Nanobody edits against the RelE toxin

The target is RelE, an addiction module toxin from the Parcubacteria group. The site combines helical residues with neighbouring loops and strands, offering aromatic, polar and positively charged side chains.

Target sequence: MNWKIDFSASSLKFLKQNNLEEHFIIDKIKLALRKFKGENININLKKLSGEWEGFYRIRSGRMRIIIEFQFRKNRAHIEEIDWRGNVYK

Starting nanobody: QVKLQESGGGLVQPGESLTLSCAVSVRISDVLVMGWYRQAPGKQREMVASILDDGSTYYLDSVKGRFTVSRDNTKNTVKLQMNSLKPEDTAIYYCNALAPRGGGTANYWGQGTQVTVSS

A model of the two together, with the target as the first chain:
């Protein structure tokens, strides 16, 4: 089943400003999807709550990625990427 | 301030190998992303390989399976192993580091090392 992956404008700007390719993020999303299917994947993935209900956080070293996984639509929307943990407030 | 010094470039025949090395003036663990870029005459600089602080690596499609980026935290170096070199790999290769600076990040660049693959 194919997933659609799209990026917010701010996420694309972050990638460009930091010389990071979209594939850095897409590969992490694919790992998260495999973990949701029950594979033993070593990925720092956390479900968020409150106003962030429906969103997840992936940490890759000091990079933090906020993703909305829309499981009914097989869509992953990258909402935000940064180097700090304060994006979850 | 981060200083980067490349070495290991040279003239080789097609099919041969080279290892580029980049000495880093700060602990590599303090760097967010290390990368290798290249620029051939008349072309734009392109990312060849990069390695994140968690060890994740990414490669330009045309070098996948031939090039390997690695880091040695003990020697404070980043290496690019280039195998099965082709004339189209001819370029100046630059080491790049993305590191924290002030409240943000900054990119730092080495001076470059020439790799020439002659037929």
């Amino acid at each position: 089943m194919n997933w659609k992956i799209d990026f917010s404008a701010s996420s694309l700007k972050f990638l460009k400003q930091n010389n990071l390719e979209e594939h850095f993020i897409i590969d992490k999303i694919k790992l998260a999807l495999r973990k949701f299917k029950g594979e033993n994947i070593n990925i720092n993935l956390k479900k968020l709550s409150g106003e962030w209900e429906g969103f997840y956080r992936i940490r890759s070293g000091r990079m933090r990625i906020i993703i909305e996984f829309q499981f009914r639509k097989n869509r992953a929307h990258i909402e935000e990427i940064d180097w700090r943990g304060n994006v979850y407030k | 301030q981060v200083k980067l010094q490349e070495s290991g470039g040279g003239l080789v025949q097609p099919g041969e190998s080279l290892t580029l090395s980049c000495a880093v003036s700060v602990r590599i663990s303090d760097v967010l992303v290390m990368g290798w870029y290249r620029q051939a005459p008349g072309k734009q600089r392109e990312m060849v390989a990069s390695i994140l602080d968690d060890g994740s690596t990414y490669y330009l499609d045309s070098v996948k399976g031939r090039f390997t980026v690695s880091r040695d935290n003990t020697k404070n170096t980043v290496k690019l192993q280039m195998n099965s070199l082709k004339p189209e790999d001819t370029a100046i290769y630059y080491c790049n580091a993305l590191a924290p600076r002030g409240g943000g990040t900054a990119n730092y660049w080495g001076q470059g090392t020439q790799v020439t693959v002659s037929s």

All structures and outcomes here are computed rather than measured, so real binding may differ. Numbering runs sequentially along each chain, without an antibody scheme, and edits are always in the binder.

1. D30E+G102R+G104A. D30 in CDR1 grazes target R62, while the CDR3 glycines make no lasting contact. Affinity is estimated to be higher than the start's, making this the running best. E30 still grazes R62, R102 finds no steady partner, and A104 brushes target Y88. Binder G103 gains a backbone hydrogen bond to Y88, so replacing flexible glycines may help settle the loop.

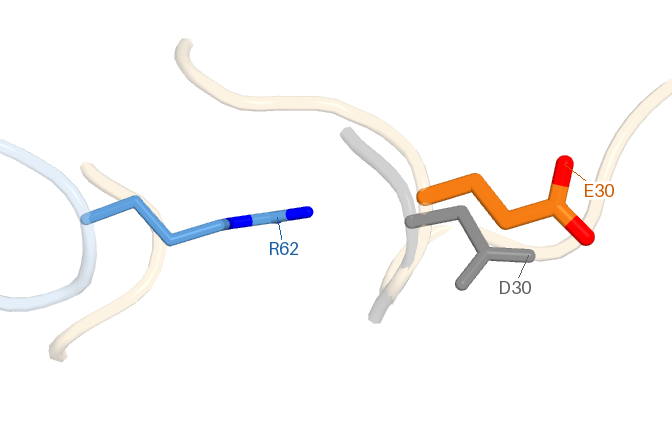
D30E beside target R62, with the old side chain gray, the new one orange and the target blue. In every panel, a dashed line is a polar contact in that particular model; only those that persist from model to model count as bonds in the text.

2. L52M+D53Y+Y58M. In CDR2, L52 and Y58 rest against target F24, and D53 forms a salt bridge with target R62. For predicted binding, the combination is very harmful. No reliable pose emerges, plausibly because a charge pair and an aromatic contact disappear together.

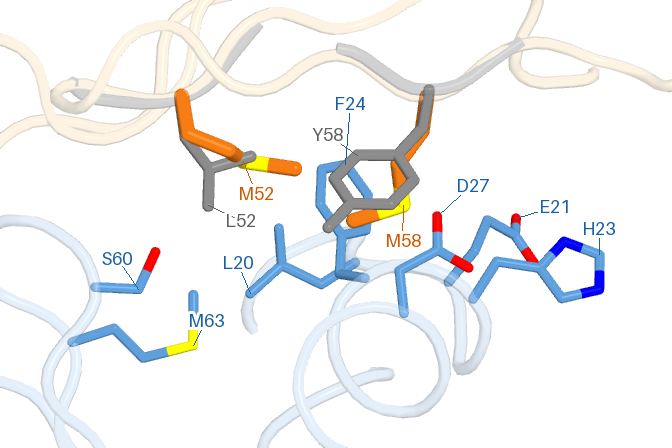
Y58M and L52M overlaid on the earlier pose, near target H23, F24 and D27.

3. L52I+N107Q. L52 lies against target F24, and N107 in CDR3 hydrogen-bonds to target N19. Modelled binding seems stronger than for the running best, and both edits carry forward. I52 and Q107 keep the same partners, so the contacts leave the gain unexplained.

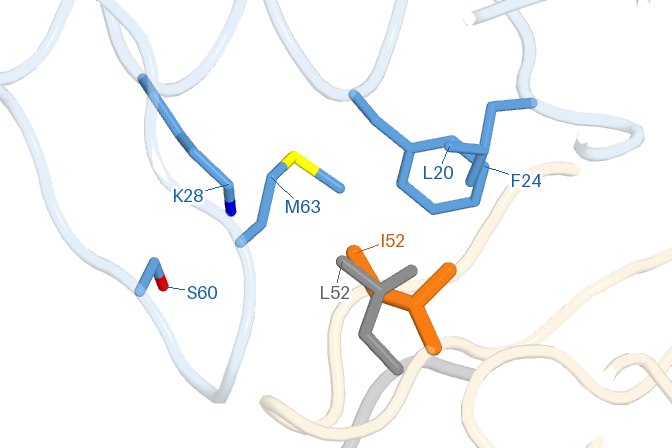
L52I near target L20, F24 and M63.

4. L32Y+V33D. In CDR1, L32 touches target R62, W83 and V87, and V33 touches target L20 and W83. Predicted engagement fades sharply. The variant has no dependable pose; burying an aspartate against hydrophobic residues is probably costly, and tyrosine may crowd the site.

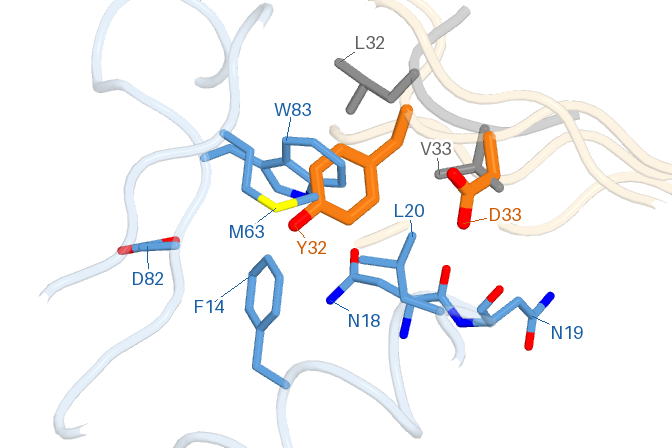
V33D and L32Y overlaid on the earlier pose, near target L20 and W83.

5. E30W+Y58S. E30 skims target R62, while Y58 covers target E21, H23 and F24. Affinity is estimated to be far below the running best's. W30 makes a backbone hydrogen bond to R62, but S58 reaches only F24, and binder framework residues Y37 and M47 lose target N19. Serine is probably too small for this patch.

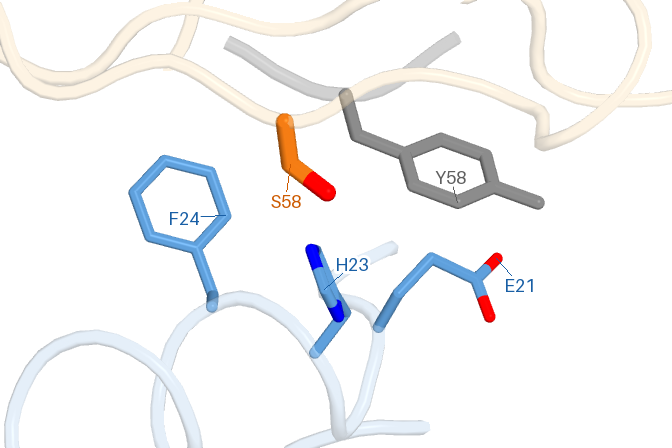
Y58S beside target E21, H23 and F24.

6. V33S+D54V+T57K. V33 meets target L20 and W83, D54 pairs with target K28 and hydrogen-bonds to target S60, and T57 brushes target H23 and F24. These edits are predicted to be very harmful. No convincing pose remains, perhaps because serine offers little hydrophobic surface and valine cannot replace aspartate's polar bonds.

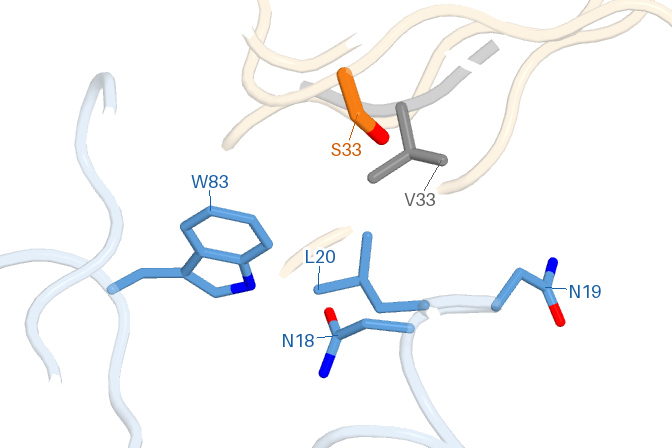
V33S near target L20 and W83.

7. V31T+S56H+T57S. V31's backbone bonds to target R62, S56 touches target F24 and hydrogen-bonds to target K28, and T57 sits at the fringe. Computed binding looks much weaker than for the running best. T31 keeps its bond, H56 merely leans on K28, and S57 loses steady contact. Binder G103 also loses its bond to target Y88. The bulkier histidine may shift the fit.

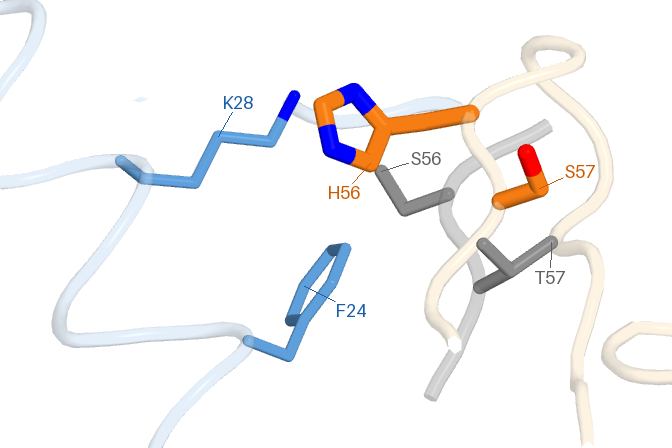
S56H and T57S near target F24 and K28.

8. L32W+D53Y+D54Y. L32 sits against target R62, W83 and V87, while the aspartates pair with target R62 and K28. Engagement is expected to fall steeply. No trustworthy pose is found, and large neutral rings seem poor substitutes for carboxylates facing positive charges.

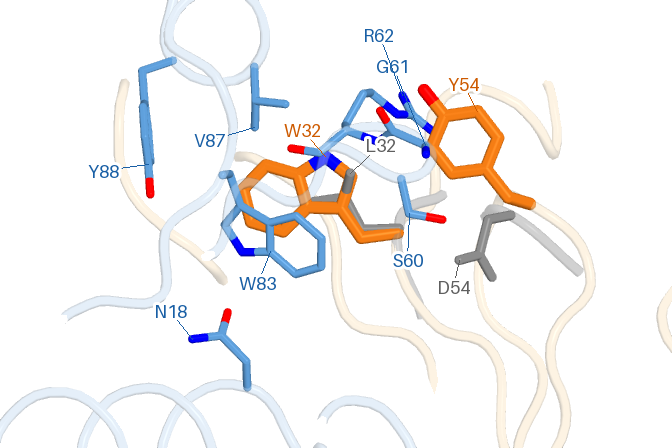
L32W and D54Y overlaid on the earlier pose, near target S60, R62 and W83.

9. D53M+N96K+A104D. D53 engages target R62, N96 hydrogen-bonds to target N19, and A104 grazes target Y88. Estimated affinity is far lower than the running best's. The placement becomes uncertain. Methionine cannot form the salt bridge, and lysine may be too long for asparagine's spot.

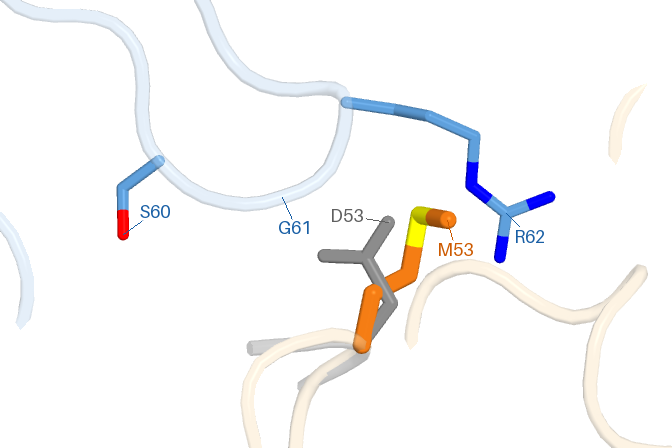
D53M overlaid on the earlier pose, beside target S60, G61 and R62.

10. V33I+Y58H+G103K. V33 contacts target L20 and W83, Y58 spans target E21, H23 and F24, and G103 bonds backbone to backbone with target Y88. The predicted effect is very harmful. I33 and K103 preserve those contacts, but H58 holds only H23, and binder Y37 and M47 lose target N19. Reduced coverage by the smaller ring is a possible cause.

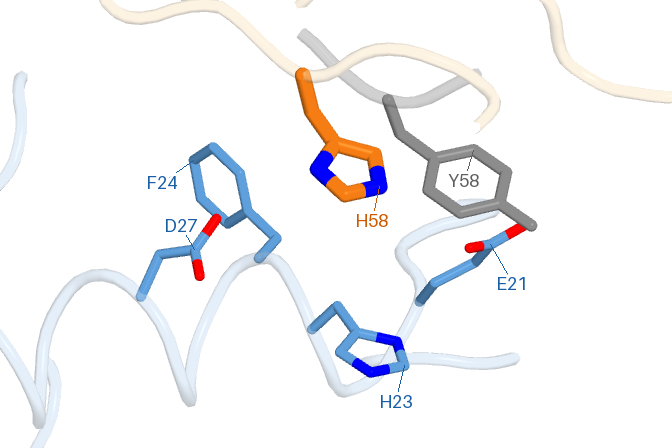
Y58H near target E21, H23 and F24.

11. L32Y+Y58N. L32 touches target R62, W83 and V87, and Y58 touches target E21, H23 and F24. Modelled binding seems far weaker than for the running best. Y32 loses V87, N58 loses H23, and binder L98 comes away from W83. Both patches appear less snugly covered.

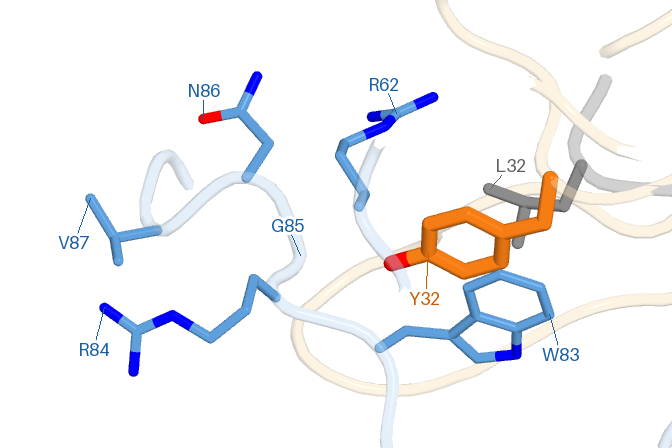
L32Y near target R62, W83 and V87.

12. E30Q+P100V. E30 lightly touches target R62, and P100 in CDR3 rests on target V87. Engagement likely fades in the model. Q30 and V100 keep those contacts, but binder G103 loses its bond to target Y88. Proline's rigidity or glutamate's charge may have been helping.

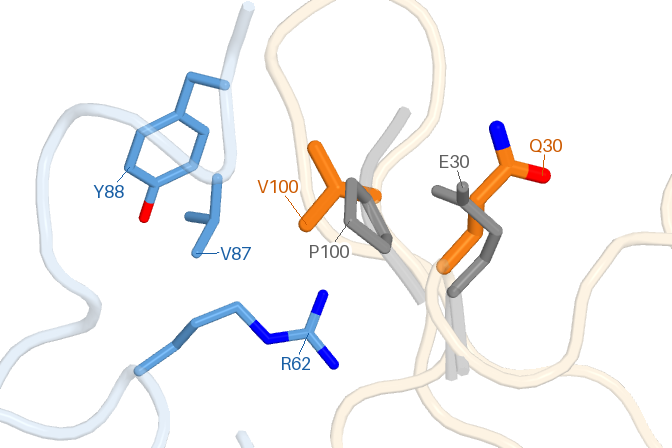
P100V and E30Q near target R62, V87 and Y88.

13. D53Y+Y58R. D53 bonds to both the side chain and backbone of target R62, and Y58 lies across target E21, H23 and F24. Affinity is estimated to be much lower than the running best's. There is no reliable pose, consistent with the other designs that remove D53's charge, though Y58R may contribute.

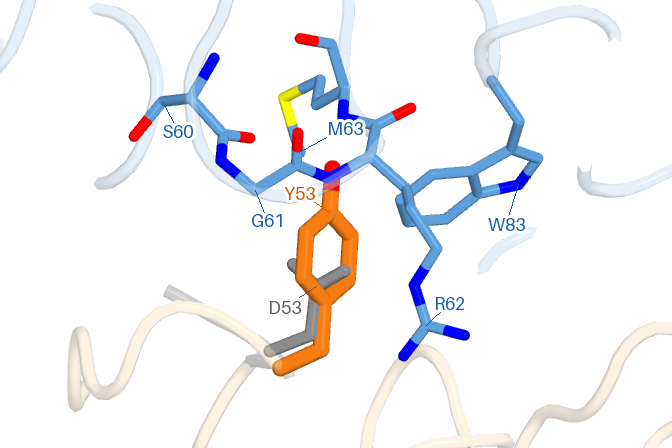
D53Y overlaid on the earlier pose, near target G61 and R62.

14. D54Y+P100K+T105V. D54 bonds to target K28 and S60, P100 touches target V87, and T105 skims target N18, W83, V87 and Y88. For computed binding, this set is very damaging. The pose is unresolved, and the lost K28 salt bridge is a reasonable suspect alongside the CDR3 changes.

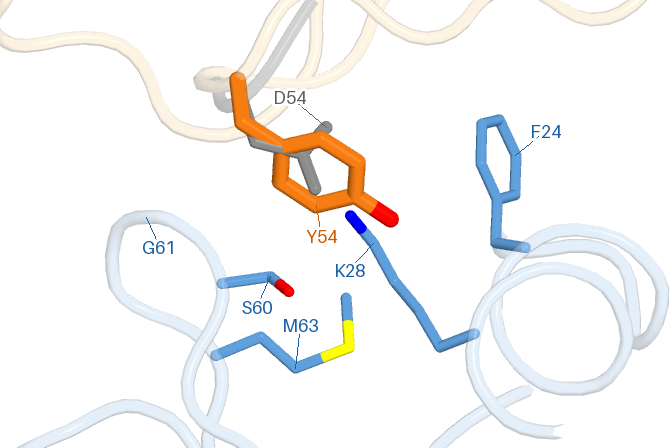
D54Y near target K28, S60 and G61.

15. L98T+Q107V. In CDR3, L98 contacts target N18 and W83, and Q107 hydrogen-bonds to target N19. Predicted binding seems stronger, and this becomes the running best. T98 hydrogen-bonds to N18's backbone, V107 nestles against N18 and N19, and binder T105 settles onto W83. Shorter, branched side chains may fit these asparagines better, even though binder S56 and G103 lose their bonds to target K28 and Y88.

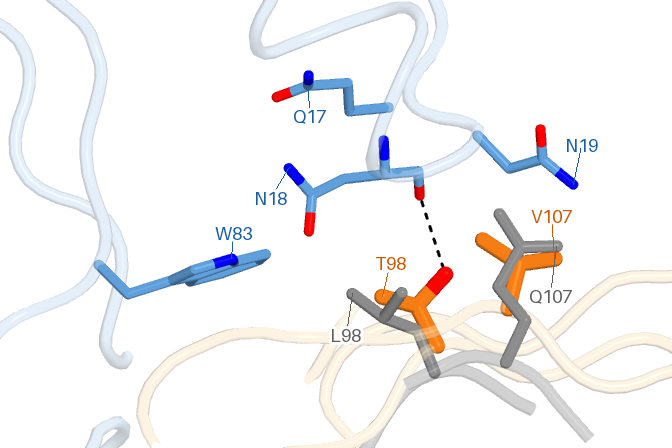
L98T and Q107V near target N18, N19 and W83.

16. E30D+T98L. E30 grazes target R62, and T98 bonds to the backbone of target N18. Predicted engagement fades. D30 still grazes R62, and L98 regains target W83 but cannot make threonine's hydrogen bond. Binder Y37 and V107 lose target N19, while the S56 and G103 bonds return. This suggests the fit around N18 and N19 matters more than those bonds, though E30D could share the blame.

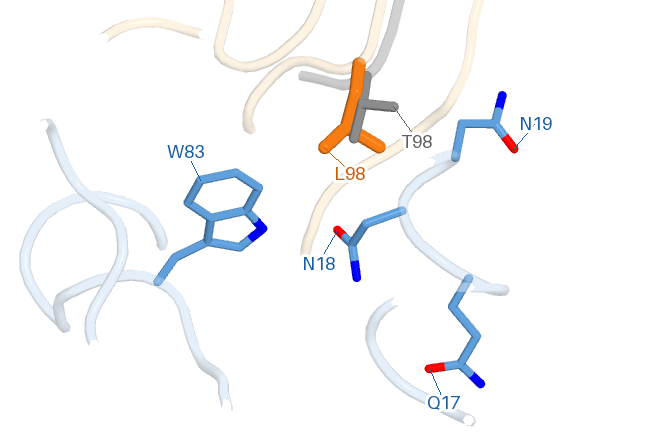
T98L near target N18, N19 and W83.

17. Y58F+G103L. Y58 covers target E21, H23 and F24, and G103 brushes target Y88. Estimated affinity falls far below the running best's. F58 and L103 keep the same partners, so the contacts do not explain the drop. The tyrosine hydroxyl or glycine's backbone freedom may matter.

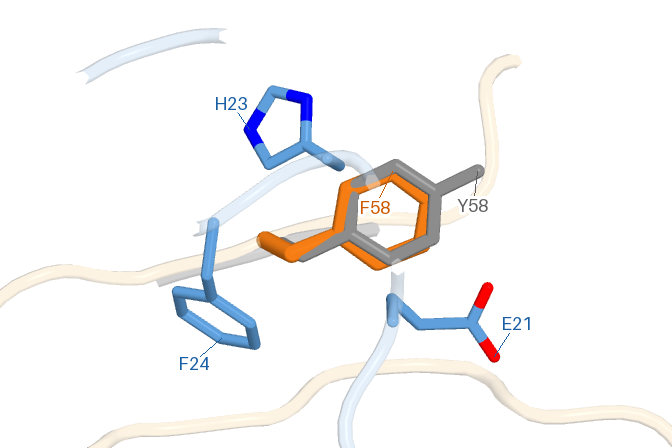
Y58F beside target E21, H23 and F24.

Design 15 is the overall best, with a confidently modelled interface and predicted binding far stronger than the start's. It carries D30E+L52I+L98T+G102R+G104A+N107V.

Final nanobody: QVKLQESGGGLVQPGESLTLSCAVSVRISEVLVMGWYRQAPGKQREMVASIIDDGSTYYLDSVKGRFTVSRDNTKNTVKLQMNSLKPEDTAIYYCNATAPRRGATAVYWGQGTQVTVSS

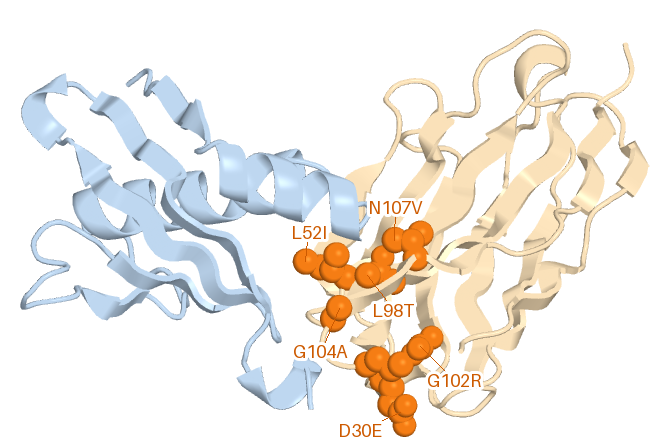
The final complex, with the target pale blue, the binder pale orange and side chains that differ from the start as orange spheres.

So what does this target want? Every edit came with others, so individual preferences are inferences. The predictions favor aspartates at binder positions 53 and 54, facing target R62 and K28, with the CDR1 backbone also bonding to R62. They favor modest aliphatic side chains on the hydrophobic patches: binder L32 and V33 against target W83, I52 against target F24, and P100 against target V87. Binder 58 is best left as tyrosine across target E21, H23 and F24. Around target N18 and N19, they favor hydrogen bonding from binder Y37, N96, T98 and T105, with a compact V107 alongside.

Avoid neutralizing either aspartate, putting large rings at binder 32 or 56, or making 33 polar. Be wary of replacing Y58 or G103 too, since every design that does so scores far worse in the predictions, even when the contacts look intact.